# Mutational analysis of a minibinder against an HD domain-containing protein

The target is an HD domain-containing protein from Gammaproteobacteria.

Target sequence: DQYRHLAEDPLCIELALWAHDVIYDPRASDNEARSADWFAQQFADSILTNSQRARVHELILATIHPHPHTDPDMALLQDIDLSILGADAELYDRYEGWIRQEYKFVPEAGFRKGRSTVLRSFLDQDVIYHTAELRERLEMLARDNLSRALGKLSEG

Starting binder sequence: SNIFEGLTPEELQRYKDMEEFLEAAGPGFANMSKRQQIVFISGLEVVIEEVKDKKNKAMREVYKKAKKLLAKLQKMHAQ

Backbone model:
């Protein structure tokens, strides 16, 4: 499968895809460089290893995009797309903060309700990850992260 | 008369926040993922619930705008 080598560090792929989407102007010719600069600013601290930061930077600059018709193994691609859910707790909690910024105009109660609906939909599935490799690595972490985030959304 | 007459400072700020959200909720919605769309729709539902029983003119206008926008966005979301 052409995407199995990407599964070796799926978090870096997801971060690269997310950073690319945050900084996108279809008329600009430097979107990849702007995304890489944004990513470097967001991760200037030590939450990621130097190797992870270098890999994310490389992927942003290489303009890697998921391409649905090039991957007959949709389960693997879908699992890679969800790899951020299985990050360690500190990175996941930062990701939830970035999600709140993405929805900055949505009223707090509405964000809490809508985000809780989305997070619960993952927890209600029998498994979040449908490939054995990613499920073994990420399923427990993802469920811990989602449950913690739901608790925080309900507190307020 | 002035639709803001009689609003407390808190009510006026709440009105401004809701209007800003209504102005932001439509553009780009069709390009959002279904999961992203759920959050914006939930935002509209909360606004509607918050103002549905308010009697002042400013909040009645928010209610009318939010109801119209919710119907439009729910139709787009279902597609």
């Amino acid at each position: 499968d052409q995407y199995r080598h990407l599964a070796e560090d799926p978090l870096c792929i997801e971060l690269a895809l997310w950073a690319h989407d945050v900084i996108y102007d279809p008329r600009a010719s430097d979107n990849e460089a702007r995304s890489a600069d944004w990513f470097a600013q967001q991760f200037a601290d030590s939450i990621l290893t130097n190797s992870q930061r270098a890999r994310v930077h490389e992927l942003i600059l290489a303009t890697i995009h998921p391409h649905p018709h090039t991957d007959p193994d949709m389960a693997l691609l879908q699992d890679i797309d969800l790899s951020i859910l299985g990050a360690d707790a500190e990175l996941y909690d930062r990701y939830e903060g970035w999600i709140r910024q993405e929805y900055k105009f949505v009223p707090e109660a509405g964000f809490r309700k809508g985000r809780s609906t989305v997070l619960r939909s993952f927890l209600d599935q029998d498994v979040i990850y449908h490939t054995a490799e990613l499920r073994e690595r990420l399923e427990m972490l993802a469920r811990d992260n989602l449950s913690r985030a739901l608790g925080k959304l309900s507190e307020g | 008369s002035n639709i803001f007459e009689g609003l407390t400072p808190e009510e006026l700020q709440r009105y401004k926040d809701m209007e800003e959200f209504l102005e932001a909720a439509g553009p780009g919605f069709a390009n959002m993922s279904k999961r992203q769309q759920i959050v914006f729709i939930s935002g509209l539902e909360v606004v509607i619930e918050e103002v549905k029983d308010k009697k002042n003119k400013a909040m009645r206008e928010v209610y009318k705008k939010a109801k119209k926008l919710l119907a439009k966005l729910q139709k787009m979301h279902a597609q």

All structures and binding effects described here are computed, not measured.

(1) The binder variant Phe40Arg + Val46Asp is strongly disfavored by the calculation. In the parent sequence, these helix 2 residues cover target Tyr103 and Val106, and Ala109 and Gly110, respectively. The variant has no reliable placement; introducing charge at these largely nonpolar contacts may be responsible, though neither mutation is isolated.

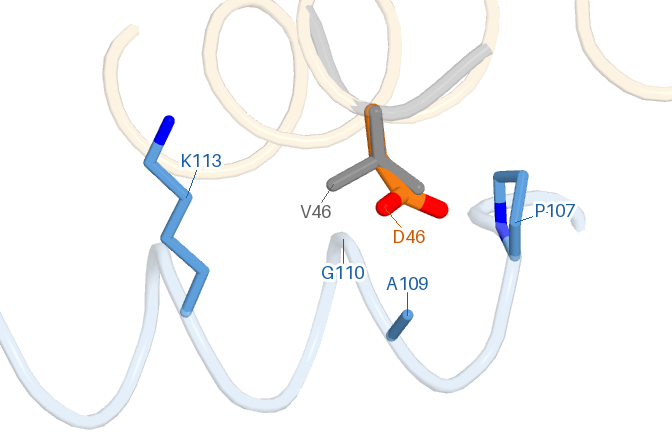
Val46Asp overlaid on the parent pose, with the old side chain gray, the new one orange, and target Pro107, Ala109, Gly110 and Lys113 blue. The close-ups each come from a single predicted structure, whose polar contacts are dashed; a bond that most other predictions lack is treated as absent in the text.

(2) With Glu20Arg + Gln36Tyr, predicted affinity decreases sharply. Binder Glu20, in helix 1, lies against target Phe105, while Gln36, in helix 2, hydrogen-bonds to target Glu102 and touches Tyr103. No dependable complex emerges to show which replacement is costly.

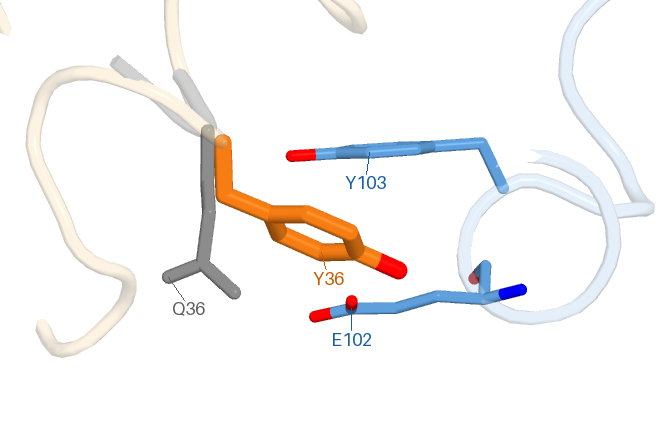
Gln36Tyr overlaid on the parent pose beside target Glu102 and Tyr103.

(3) Arg14Glu + Phe40Arg is predicted to bind more tightly and becomes the parent sequence. Position 14, in helix 1, loses a marginal contact with target Pro107. Arg40 trades phenylalanine's packing for hydrogen bonds to the target backbone at Pro26 and Arg27, plausibly suiting a long donor side chain. Binder Ser42 gains a hydrogen bond to the backbone of target Gly114, while binder Gln36 leaves Glu102 and Tyr103. Neither mutation can be credited alone.

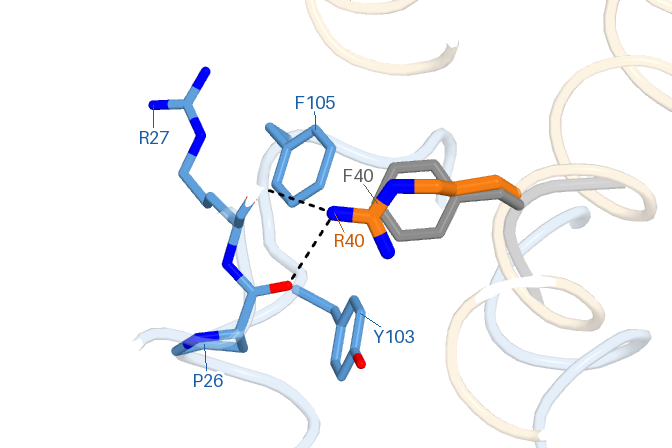
Phe40Arg near target Pro26, Arg27, Tyr103 and Phe105, with the old binder overlaid on the new pose.

(4) Computed binding goes down steeply for Ile38Met + Gly43Ser. In the parent's helix 2, Ile38 rests on target Gly114, Thr117 and Val118, and Gly43 skims Val106, Pro107 and Gly110. The variant's position is uncertain, but this close approach may leave little room for serine or a longer methionine.

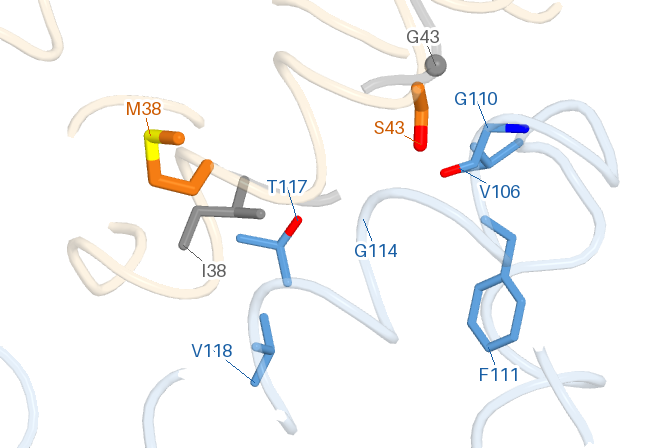
Ile38Met + Gly43Ser overlaid on the parent pose near target Val106, Gly110, Gly114, Thr117 and Val118.

(5) Glu20Asp + Glu45Trp is predicted to bind far more weakly. Binder Glu20 now only grazes target Arg27, whereas Glu45, in helix 2, forms a salt bridge with target Lys113. Tryptophan cannot pair charges, a possible cause, although the variant yields no trustworthy structure.

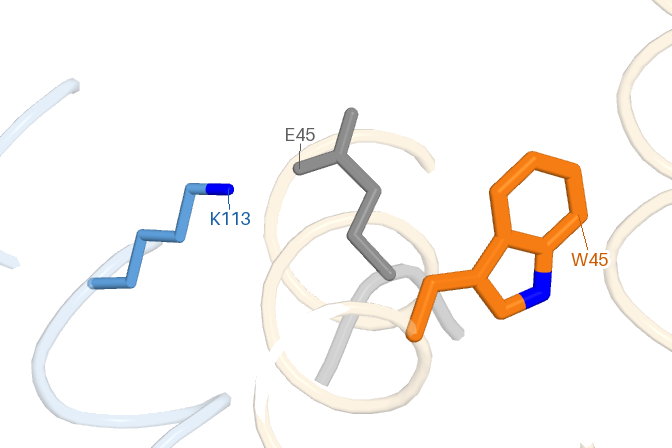
Glu45Trp overlaid on the parent pose beside target Lys113.

(6) The calculation heavily disfavors Ile38Phe + Glu45Met. No binding mode is resolved, but an aromatic ring may crowd isoleucine's site over target Gly114, Thr117 and Val118, and neutral methionine cannot maintain the salt bridge to target Lys113.

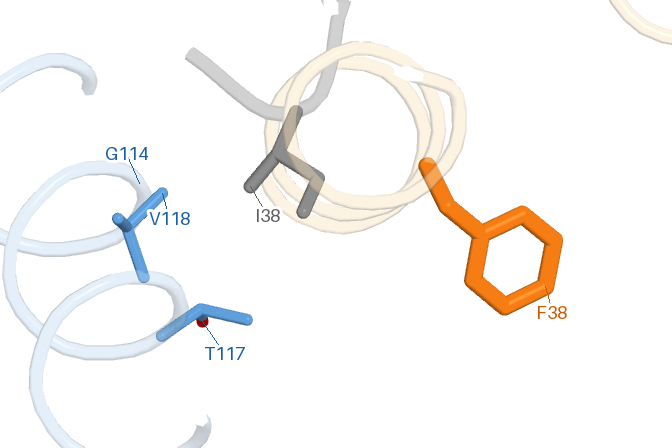
Ile38Phe overlaid on the parent pose against target Gly114, Thr117 and Val118.

(7) For Glu45Asp + Val46Thr, predicted affinity decreases greatly. The binder adopts another pose: Asp45 has no stable partner, and Thr46 leaves target Ala109 and Gly110 to hydrogen-bond with Ser83 and touch Leu134. The parent arrangement may depend on glutamate's reach, valine's nonpolar character, or both.

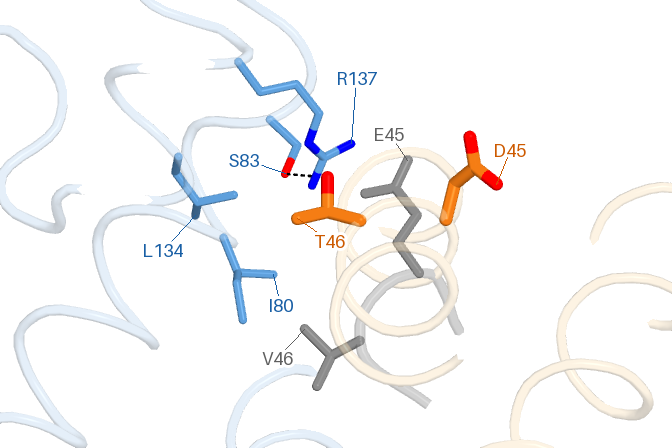
Glu45Asp + Val46Thr with target Ile80, Ser83, Leu134 and Arg137, the old binder overlaid on the new pose.

(8) Thr8Ser + Ile38Arg is also strongly disfavored by the calculation. Binder Thr8 lies in a loop without lasting target contact, so suspicion falls on placing a long, charged arginine against target Gly114, Thr117 and Val118. The variant's geometry is too uncertain to confirm this.

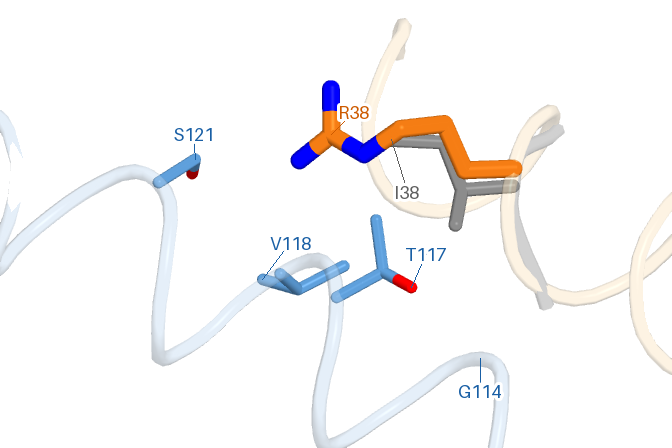
Ile38Arg overlaid on the parent pose near target Gly114, Thr117, Val118 and Ser121.

(9) With Arg40Val + Gly43Ala, computed binding goes down sharply. Valine cannot supply arginine's hydrogen bonds to target Pro26 and Arg27, and even alanine may be too large beside target Val106 and Gly110. Without a credible complex, both explanations remain tentative.

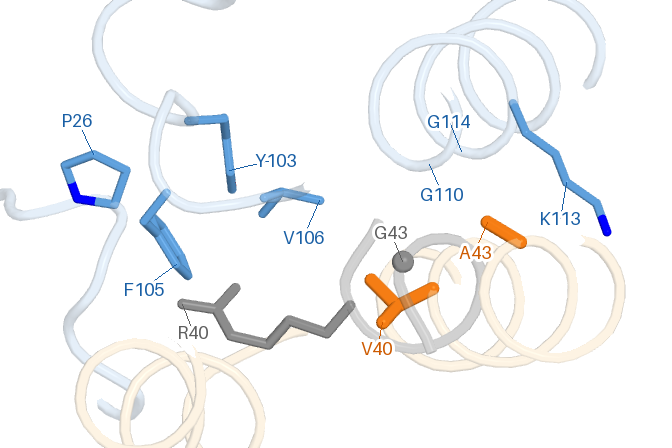
Arg40Val + Gly43Ala overlaid on the parent pose near target Pro26, Tyr103, Phe105, Val106 and Gly110.

(10) Predicted affinity increases for Arg35Glu + Val39Ile, which becomes the parent sequence. In helix 2, Arg35 lay against target Val118 and Phe122; Glu35 keeps Val118 and forms a salt bridge with target Arg115. Ile39 retains valine's contacts with target Tyr103, Val106, Phe111 and Gly114, perhaps filling that hydrophobic patch better. Binder Arg40 also gains packing against target Phe105. The mutations' separate contributions are unknown.

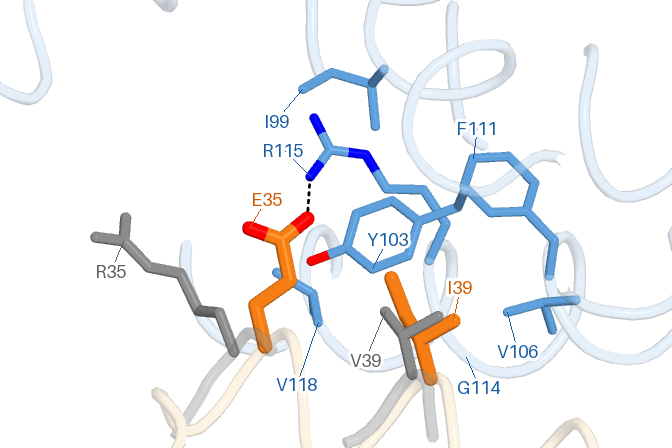
Arg35Glu + Val39Ile among target Tyr103, Val106, Phe111, Gly114, Arg115 and Val118.

(11) Ser42Ala + Val46Asp is predicted to bind more weakly. Ala42, in helix 2, still touches target Gly110 and Lys113 but lacks serine's hydrogen bond to Gly114. Asp46 stays against target Ala109 and Gly110, where shielding a carboxylate from water is probably costly.

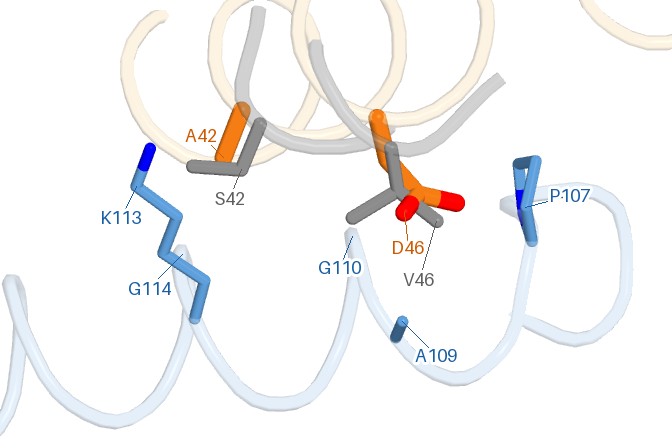
Ser42Ala + Val46Asp beside target Pro107, Ala109, Gly110, Lys113 and Gly114.

(12) Computed binding goes down with Gln36Glu + Val46Asp. Binder residue 36 exchanges its current hydrogen bonds to the backbone of target Pro26 and Ala28 for one to Tyr24, and binder Glu35 loses its salt bridge. Asp46 adds contact with target Pro107 and a hydrogen bond to the Gly110 backbone, which may not repay the cost of burying charge.

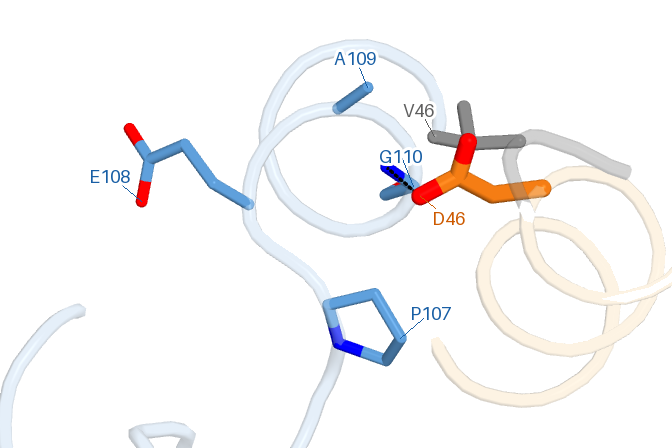
Val46Asp beside target Pro107, Glu108, Ala109 and Gly110.

(13) Ala24Ile + Gln36Glu leaves predicted affinity essentially unchanged and is not retained. Ile24, in helix 1, meets target Phe105 as alanine does. Glu36 gives up the backbone hydrogen bonds to rest on target Tyr103, and binder Glu35 again loses its bridge to target Arg115. This tolerance points toward Val46Asp as the liability in variant 12.

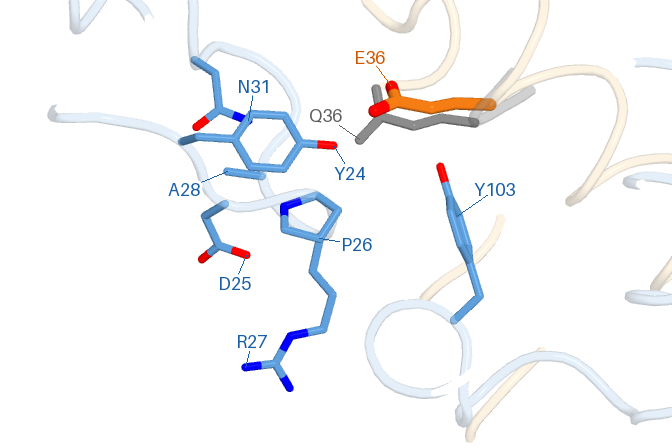
Gln36Glu near target Tyr24, Pro26, Ala28 and Tyr103.

(14) For Phe4Glu + Ser42Ala, computed binding holds about level, and the parent sequence stands. Binder loop position 4 has no persistent target contact with either side chain. Ala42 keeps target Lys113 but loses Gly110 and the Gly114 hydrogen bond, suggesting that the hydroxyl is dispensable and that Val46Asp explains variant 11.

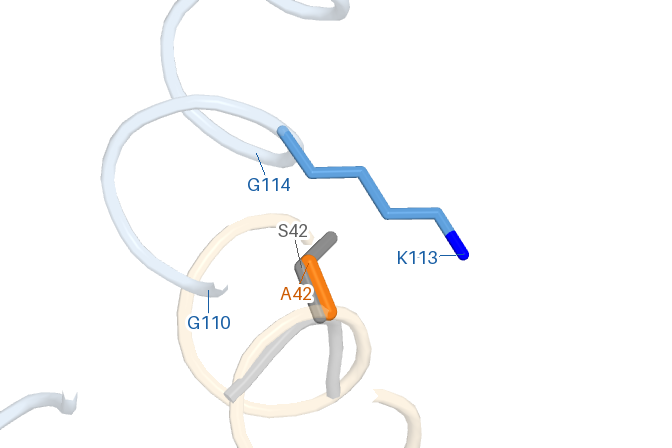
Ser42Ala beside target Gly110, Lys113 and Gly114.

(15) The calculation strongly disfavors Arg40Lys + Val47Leu. Both positions lie in helix 2: Lys40 touches target Phe105 as arginine does, and Leu47 loses only valine's glancing contact with target Pro107. These small differences do not explain so large a decline.

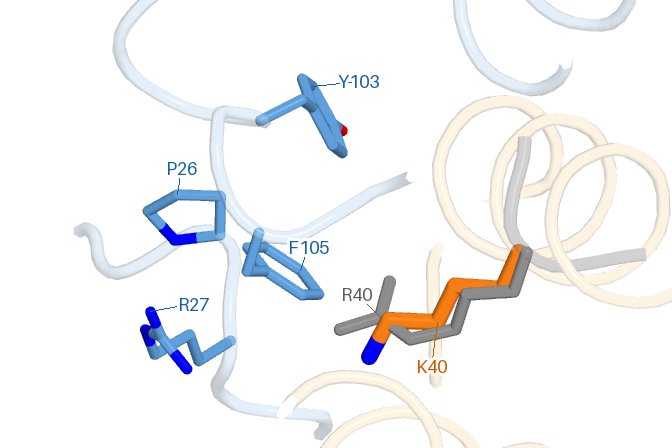
Arg40Lys near target Pro26, Arg27, Tyr103 and Phe105.

(16) Asn31Phe + Val46Met is predicted to bind much more weakly. Binder loop residue 31 brushes target Ser29 before and after, and Met46 keeps valine's partners, target Ala109 and Gly110. The contacts offer no explanation, though flexible methionine may fit less well than compact valine.

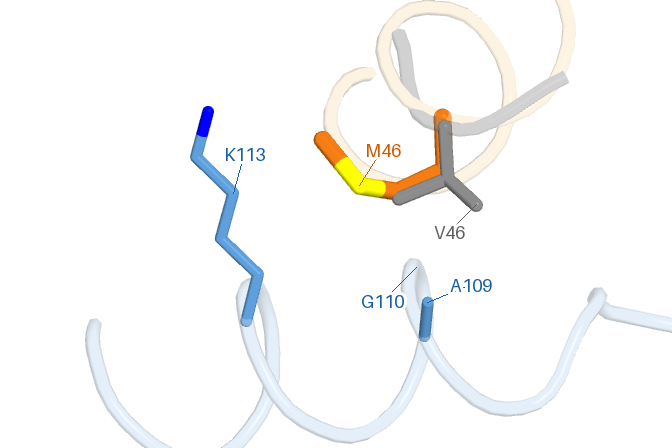
Val46Met beside target Ala109, Gly110 and Lys113.

(17) With Glu45Ile + Val46Leu, predicted affinity decreases steeply. Isoleucine removes the charge that pairs with target Lys113, and leucine adds bulk over target Ala109 and Gly110. Either could explain why the binder can no longer be placed reliably.

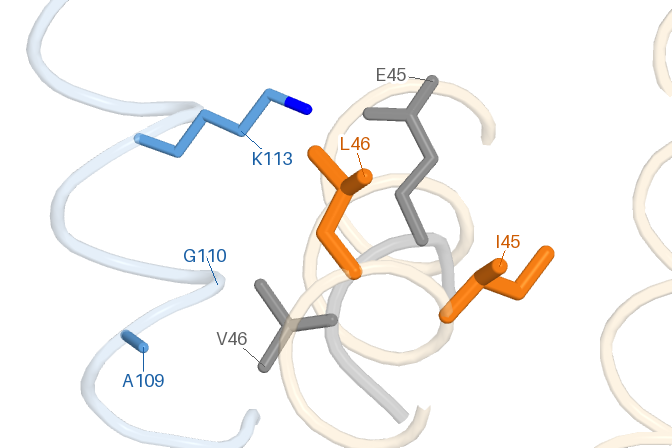
Glu45Ile + Val46Leu overlaid on the parent pose near target Ala109, Gly110 and Lys113.

(18) Gly28Asn + Ser42Lys is disfavored by the calculation. Binder loop residue 28 turns a faint contact with target Ser29 into a backbone hydrogen bond. Lys42 lies along target Gly110, Lys113 and Gly114 without serine's hydrogen bond, and binder Glu45 loses its salt bridge, possibly because the added positive charge repels Lys113.

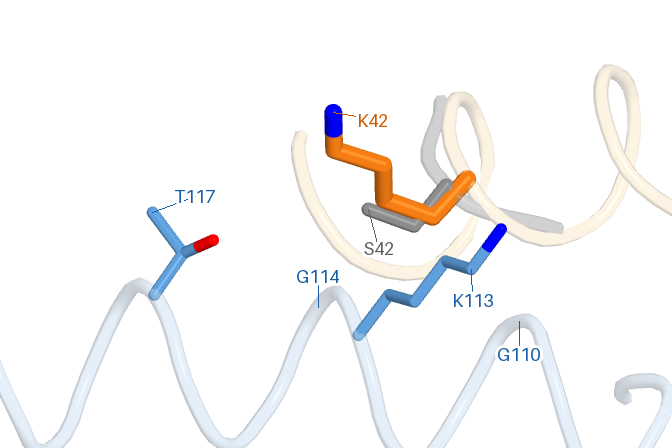
Ser42Lys beside target Gly110, Lys113, Gly114 and Thr117.

The best design overall is variant 10, which carries Arg14Glu + Arg35Glu + Val39Ile + Phe40Arg and is predicted to bind far more tightly than the starting binder.

Final binder sequence: SNIFEGLTPEELQEYKDMEEFLEAAGPGFANMSKEQQIIRISGLEVVIEEVKDKKNKAMREVYKKAKKLLAKLQKMHAQ

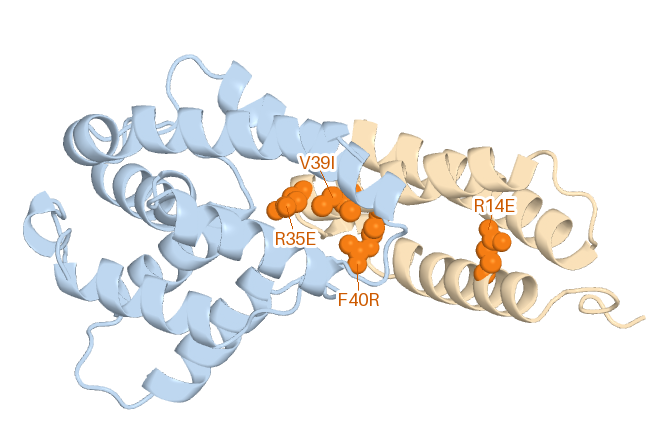
The final complex, with the target pale blue, the binder pale orange and side chains that differ from the start as orange spheres.

Against this target, the predictions favor a closely fitted binder helix 2, although paired mutations make individual preferences inferential. Its center calls for branched hydrophobic side chains: Ile38 over target Gly114, Thr117 and Val118; Ile39 among target Tyr103, Val106 and Phe111; and Val46 on target Ala109 and Gly110. Between them, small residues are preferred, with serine or alanine at binder position 42 and glycine at 43. Binder Glu45 pairs with target Lys113 and binder Glu35 with target Arg115, the latter bridge appearing less essential. Binder Arg40 joins Phe21 and Ala24 of helix 1 around target Phe105.

The predictions argue against long or aromatic replacements at binder position 38, larger or polar residues at 46, any enlargement at 43, lysine at 42, valine or lysine at 40, and giving up the glutamate at 45.